# Designing a minibinder against a thioesterase domain

The binder covers a surface with three parts: an exposed β-strand, a neighbouring helical patch rich in glycine, and a cluster of positively charged side chains near one end of the strand. This surface belongs to a thioesterase domain-containing protein from Pseudomonadota.

Target sequence: MDESVTSPEEGTPLPADHPLHLPPYARAMGMEIDRIEDGVPVIGMDYTERAVGRPGYLHGGAIGGMLEMAAFTALRAELDRTGAAMRIKPVNISIEYLRGGVDHRTYAMGRVTRAGRRVANVRVEAWQADRDKPVASCWMNFLLAPKAE

The starting design is a 77-residue minibinder with three helices and a strand that pairs with the target's.

Starting sequence: SEEEKERRKQAELARQMAEAKKVFDRDDAGDDSGPIKITYTDPGVDPDDDSVFDDPLFSFDEKGPGAMIAFIYLMLN

Here is the predicted structure of the unmutated complex.
Amino acid sequence: MDESVTSPEEGTPLPADHPLHLPPYARAMGMEIDRIEDGVPVIGMDYTERAVGRPGYLHGGAIGGMLEMAAFTALRAELDRTGAAMRIKPVNISIEYLRGGVDHRTYAMGRVTRAGRRVANVRVEAWQADRDKPVASCWMNFLLAPKAE
Amino acid sequence: SEEEKERRKQAELARQMAEAKKVFDRDDAGDDSGPIKITYTDPGVDPDDDSVFDDPLFSFDEKGPGAMIAFIYLMLN
Repeated sequence: MDESVTSPEEGTPLPADHPLHLPPYARAMGMEIDRIEDGVPVIGMDYTERAVGRPGYLHGGAIGGMLEMAAFTALRAELDRTGAAMRIKPVNISIEYLRGGVDHRTYAMGRVTRAGRRVANVRVEAWQADRDKPVASCWMNFLLAPKAE
Repeated sequence: SEEEKERRKQAELARQMAEAKKVFDRDDAGDDSGPIKITYTDPGVDPDDDSVFDDPLFSFDEKGPGAMIAFIYLMLN
């Protein structure tokens, strides 16, 4: 218990006031923060009927939404680390679906490649059993603006 | 007019949703022929117009959908 939020796969939920938490739509899709790696969340999602496309395979939209949440939370973590109080607005996403997502828990993690004053770029990979064989990856671009006041 | 601009944005969103659905309805998410790609750009975003941050759709705020692809997935299913 000394690591109360360091291993979300162990079932301990993050505190409600934790600065890195998922919005209601992501929670409704079954996404959660699996763990934190060097201050950046790894998003986890179980294989459930809600996320299934064809039998035995995750729906591409569910994987895509997971990629987006990993990008958002990585950017939020980076902005929180630097003390920047910024509004974030997604501009676009480019997804590459590399392998079929099968009946297995899926993970995704973003990496902020640039965080300027107006634009941020984030790279994301999603994987299942083998992190070296991602099922999908994406790039996302975001607009940033200071929060009012 | 602003109403015509809004209609154009909604039409482009619908077009991109239809294209995404074609990709999602395939039974492979990448194979030996190479990765399957989707690109989505929010047609309502103007980088020179801060009012785009007031649009609750596709907002990452605690209460919005937070994601463009997740929103498309939910609307189609």

All structures and effects described here come from computation, and none was measured in an experiment. Each step makes one mutation in the running best and is compared with it.

## The second helix and the approach to the third

Step 1. What does V52T do in the binder's second helix?

Prediction: The mutation is predicted to be tolerated, and the starting design remains the running best. Valine only grazes target K89 and L143, as does the similarly shaped threonine, so the added hydroxyl probably has little to disturb. Nearby, binder D50 switches its salt bridge from target R118 to R87.

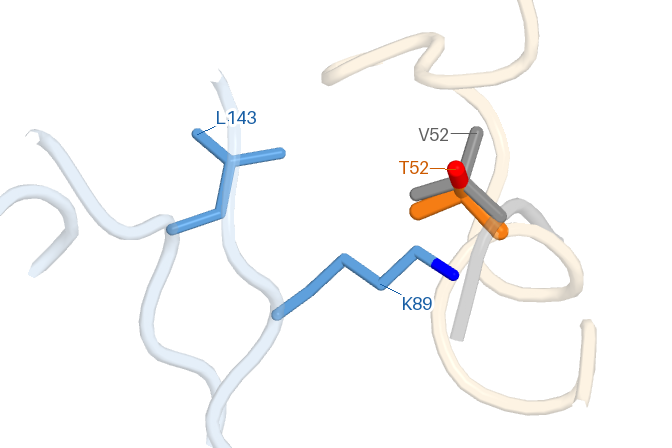
V52T beside target K89 and L143, with the old side chain in gray, the new one in orange and target residues in blue. Here and below, any dashes link polar atoms that lie close in one sampled model; the text counts only contacts that most of the models share.

Step 2. How does M68N, at the start of the third helix, affect the design?

Prediction: The variant is predicted to bind about as well and is not kept. Methionine lies against target P90, V91, N92 and I93, and its backbone hydrogen-bonds to target E68. The shorter, polar asparagine merely brushes target E68 and P90. The contacts do not explain why this loss costs so little.

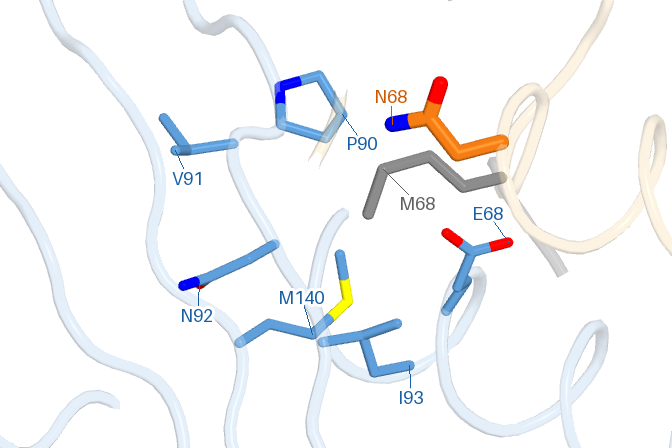
M68N with target E68, P90, V91, N92, I93 and M140.

Step 3. What follows from A67G, in the loop just before that helix?

Prediction: This design is predicted to bind more tightly and becomes the running best. Alanine rests against target E68, whereas glycine hardly reaches it. Meanwhile binder F60 gains contact with target E68, and binder V23 with target Y97. Glycine allows backbone angles that other residues resist, which may help the surrounding structure settle.

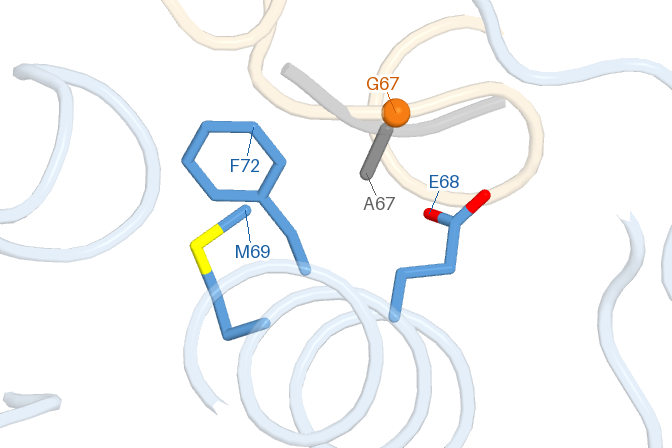
A67G with target E68, M69 and F72.

## The paired strand and its flanks

Step 4. With A67G in place, what is the effect of I38L in the binder's strand?

Prediction: The variant is predicted to bind much more tightly, so I38L is carried forward too. Both residues form a backbone hydrogen bond with target I95 and pack against it. Elsewhere, binder I36 gains packing against target Y97, and binder D28 a hydrogen bond to the backbone of target R54. Leucine branches farther from the backbone and may fit more comfortably, though the contacts hardly account for so large a gain.

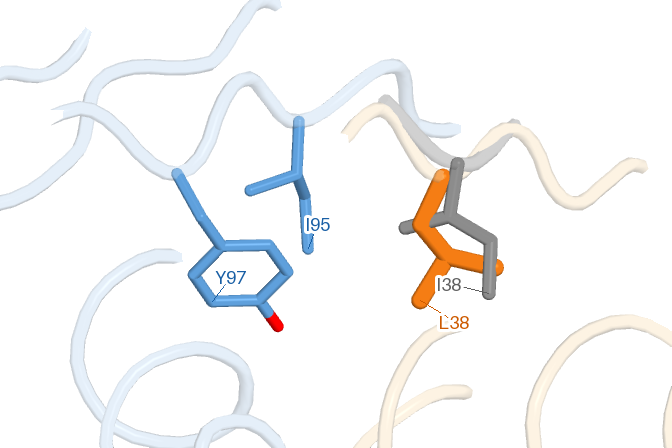
I38L with target I95 and Y97.

Step 5. How does the design respond to F24N in the first helix?

Prediction: The mutation is predicted to be severely damaging and is dropped. The phenylalanine ring covers target H59, G60 and G61, while asparagine offers only a hydrogen bond to that histidine. Glycines leave the backbone exposed to a flat ring, and a small amide probably cannot replace such broad packing.

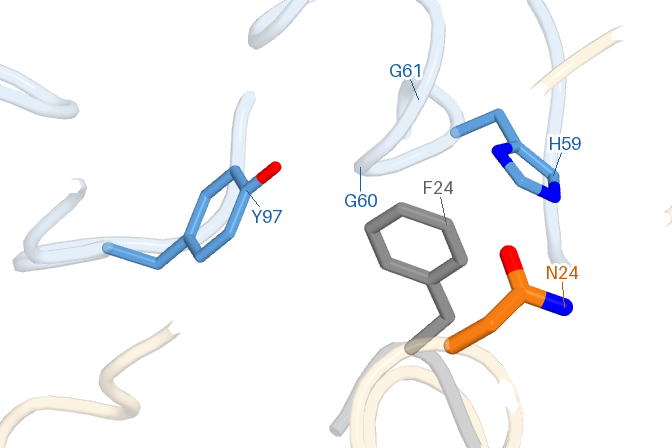
F24N with target H59, G60, G61 and Y97.

Step 6. Back on the strand, what comes of T39Y?

Prediction: Binding is predicted to stay about the same, and threonine is retained. Its hydrogen bond to target S94 gives way to tyrosine packing against target N92 and S94. One kind of contact seems to compensate for the other.

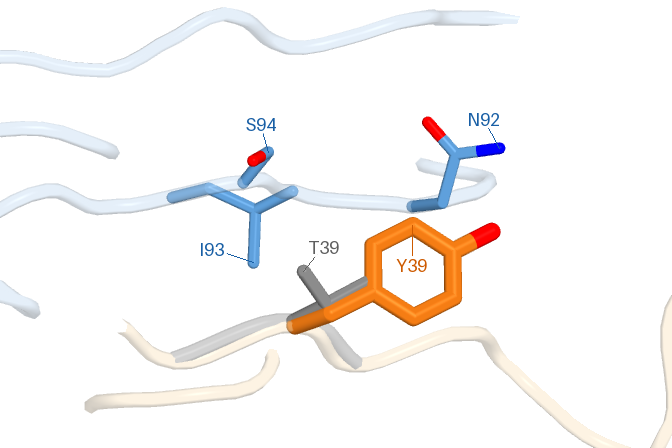
T39Y with target N92, I93 and S94.

Step 7. What happens with F24W in the first helix?

Prediction: Tryptophan is predicted to be tolerated, without displacing the running best. It preserves the packing against target H59, G60 and G61, and adds packing and a hydrogen bond with target Y97. Other contacts lapse, including that of binder I69 with target G61. Together with F24N, this suggests that a broad aromatic face is what matters here.

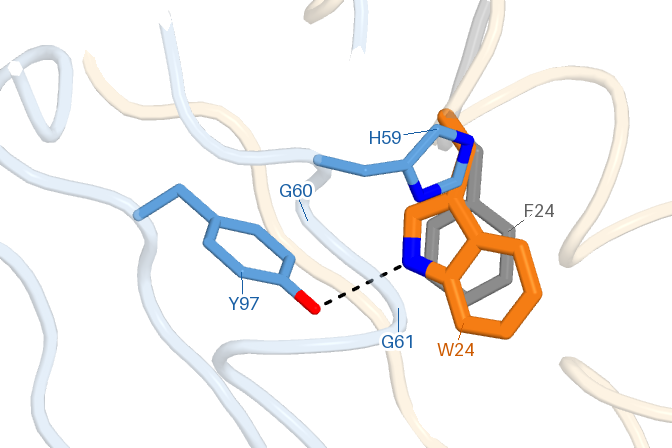
F24W with target H59, G60, G61 and Y97.

Step 8. How does V45E fare in the loop after the strand?

Prediction: This variant is predicted to bind more weakly, so valine stays. Valine leans on target K89, whereas glutamate lies against target V91 and forms no salt bridge with the lysine. Binder D42 gains that bridge, but binder V52 and D55 lose their backbone hydrogen bonds to target K89. Another charge in this acidic stretch may upset the way the lysine is held.

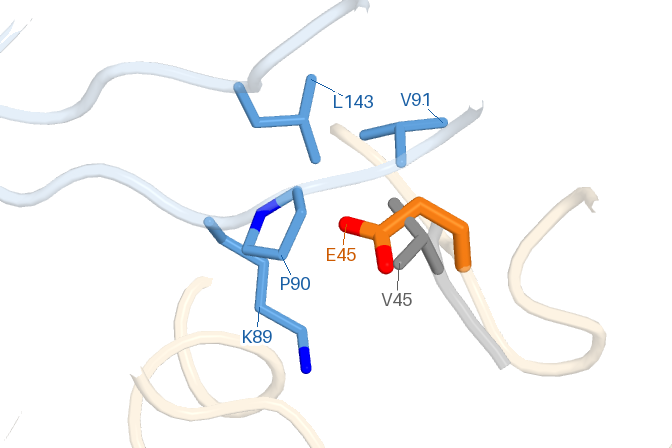
V45E with target K89, P90, V91 and L143.

Step 9. What does Y40I do to the strand?

Prediction: The design is predicted to bind neither better nor worse, and the mutation is set aside. Isoleucine keeps tyrosine's backbone hydrogen bond with target I93 and adds packing against it. However, binder M68 loses contact with target I93, and binder L38 stops packing against target I95, which may cancel any benefit.

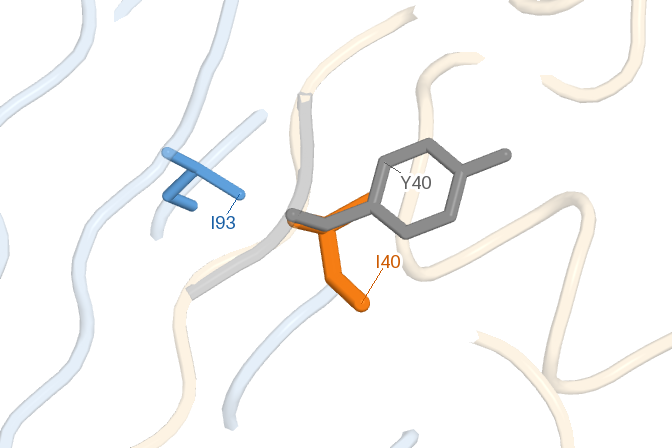
Y40I with target I93.

## The helical patch and nearby loops

Step 10. What is the effect of F60L, in the loop between the second and third helices?

Prediction: Leucine is predicted to be tolerated, and the running best is unchanged. Phenylalanine touches target E68, M69, F72 and P90, while leucine reaches only the last two. A smaller hydrophobic side chain appears sufficient here.

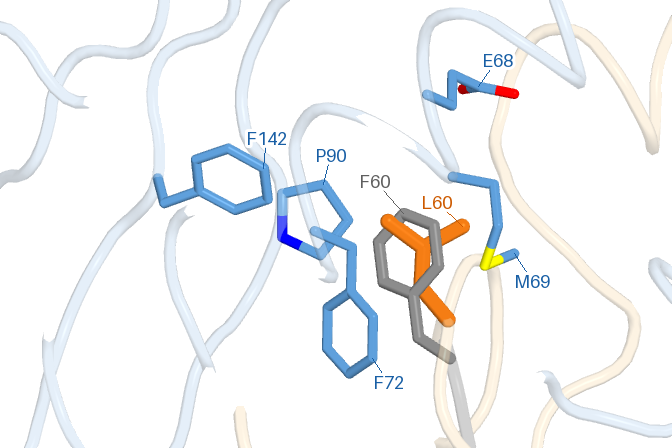
F60L with target E68, M69, F72, P90 and F142.

Step 11. How does I69R, in the third helix, turn out?

Prediction: The variant is predicted to bind far worse and is discarded. Isoleucine nestles among target G61, G64, E68, I93 and I95, with a backbone hydrogen bond to the glutamate. Arginine makes no consistent contact, and the binder shifts on the target. A long, charged side chain probably cannot fit this largely nonpolar space, even with an acid nearby.

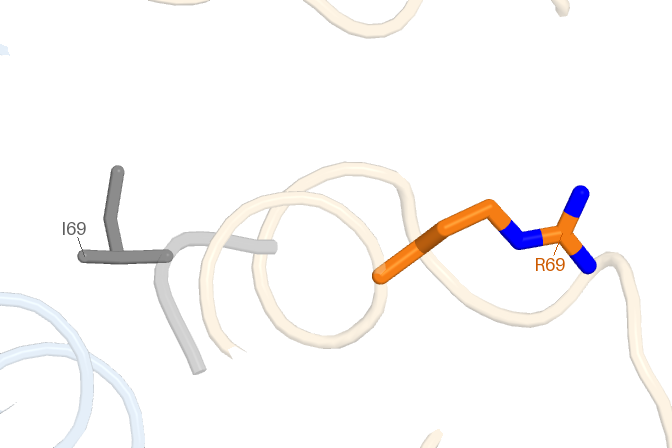
I69R, with the old binder laid onto the new pose.

Step 12. What results from D28N, in the loop after the first helix?

Prediction: Little change in binding is predicted, so aspartate remains. Asparagine keeps the contact with target G53 and the hydrogen bond from its own backbone to target R54. It loses the packing against that arginine and the side-chain hydrogen bond to its backbone. Neither these contacts nor the negative charge seems essential.

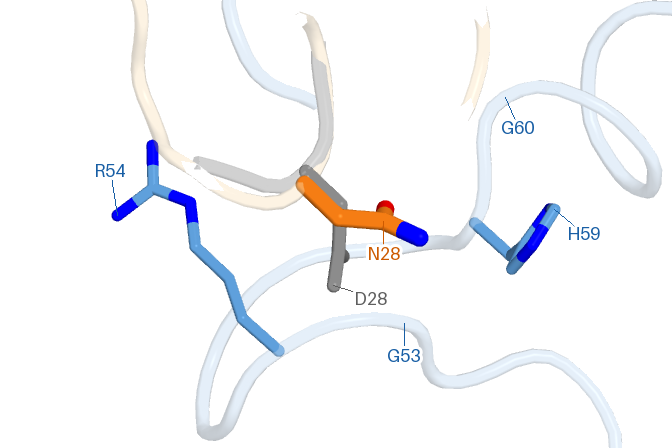
D28N with target G53, R54, H59 and G60.

Step 13. What does A70L do in the third helix?

Prediction: The variant is predicted to bind about as tightly and is not carried forward. Like alanine, leucine touches target Y25 and makes a backbone hydrogen bond to target E68. It also reaches target A26. There appears to be room for a larger side chain, with little reward for filling it.

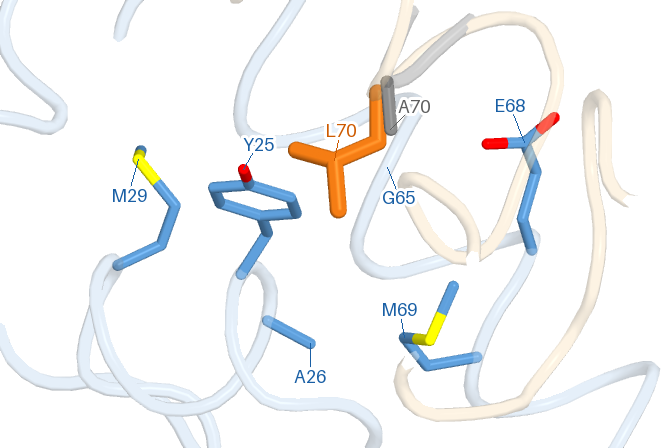
A70L with target Y25, A26, M29, G65, E68 and M69.

Step 14. In the same helix, how does I69Y compare with the running best?

Prediction: It is predicted to bind much more weakly, and isoleucine stays. Tyrosine retains the backbone hydrogen bond to target E68 and packs against target E68 and I93, but loses target G61, G64 and I95. Its rigid ring is probably too large for the space between the target's helix and strand.

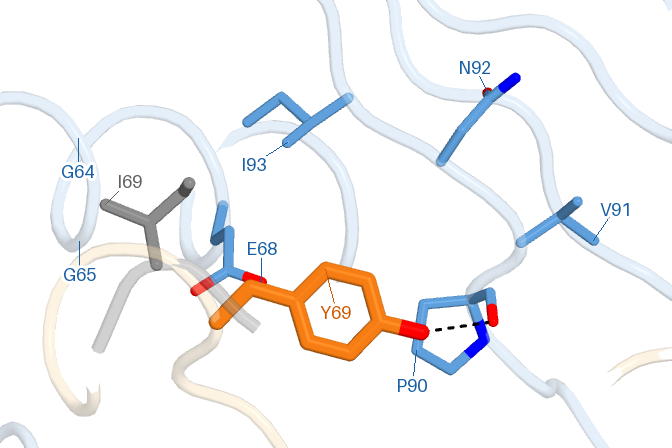
I69Y with target G64, G65, E68, P90, V91, N92 and I93.

Step 15. What happens with I69P?

Prediction: Proline is predicted to be damaging and is not kept. The binder moves, leaving proline against target E68 and M69, without isoleucine's contacts with the glycines and the strand. The backbone hydrogen bond to target E68 also disappears, as expected for a residue with no amide hydrogen. Both losses probably contribute.

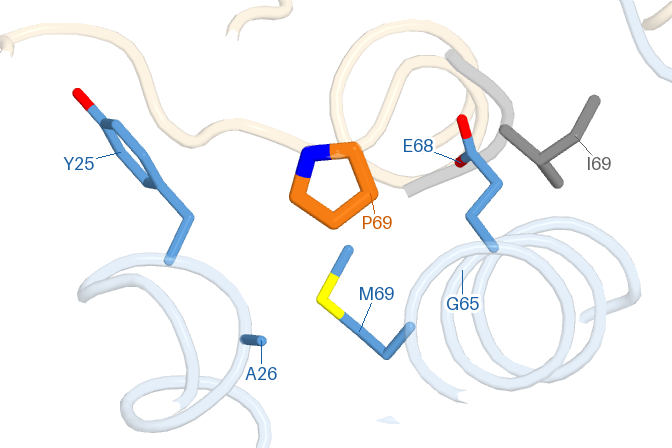
I69P with target Y25, A26, G65, E68 and M69, the old binder laid onto the new pose.

## The strand opposite target I93

Step 16. What is the effect of Y40F in the binder's strand?

Prediction: The mutation is predicted to be advantageous and joins the running best. Removing the hydroxyl leaves the backbone hydrogen bond with target I93 intact, and the contact changes lie elsewhere. Binder P35 now meets target L98 and binder L38 meets target Y97, while a backbone hydrogen bond to target R54 passes from binder D28 to D27. Since Y40I also lacks the hydroxyl yet brings no gain, a nonpolar ring may be what helps seat the strand.

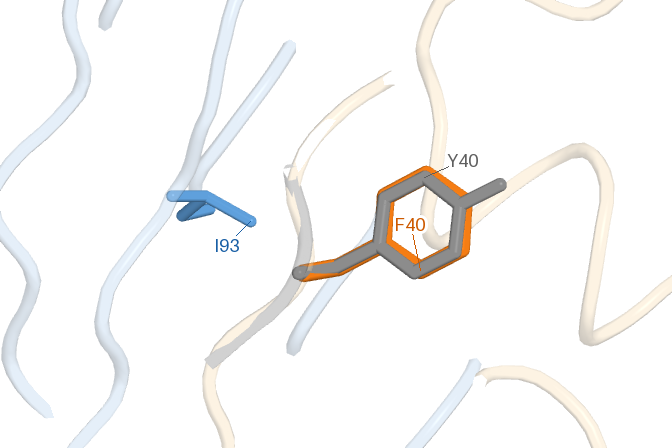
Y40F with target I93.

## The whole interface

The overall best design is A67G+I38L+Y40F. It is predicted to bind far more tightly than the start, and its interface is modelled with confidence.

Final sequence: SEEEKERRKQAELARQMAEAKKVFDRDDAGDDSGPIKLTFTDPGVDPDDDSVFDDPLFSFDEKGPGGMIAFIYLMLN

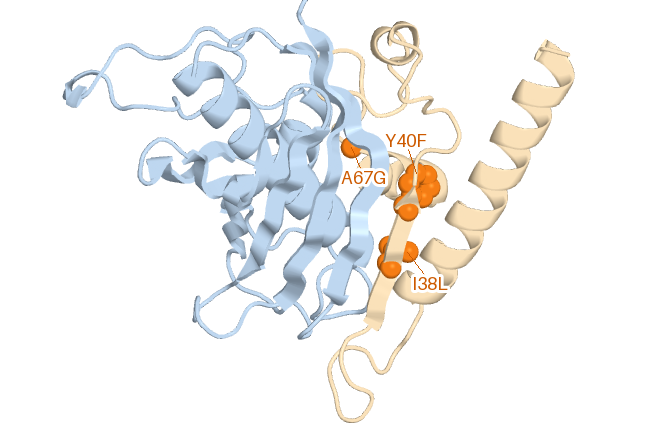
The final complex, with the target in pale blue, the binder in pale orange and the side chains that differ from the start as orange spheres.

The predictions favor a binder whose residues 36, 38, 40 and 42 pair backbone to backbone with target Y97, I95, I93 and V91. Side chains still matter along this seam: leucine is strongly preferred to isoleucine at binder position 38, and phenylalanine is preferred to tyrosine or isoleucine at 40.

Over the glycine-rich patch, they favor an aromatic ring at binder position 24, isoleucine at 69, and glycine at 67, just before the helix whose backbone hydrogen-bonds to target E68. At the charged end, valine is preferred to glutamate at binder position 45. There, binder F53 packs broadly, and binder D42, D50 and D54 form salt bridges with target K89, R118 and R87, although no step tests these binder residues.

Binder positions 28, 39, 52, 60, 68 and 70 each accept the one substitution tried, with little predicted effect. The changes to avoid are a small polar residue such as asparagine at binder position 24, an added acid at 45, and arginine, tyrosine or proline at 69.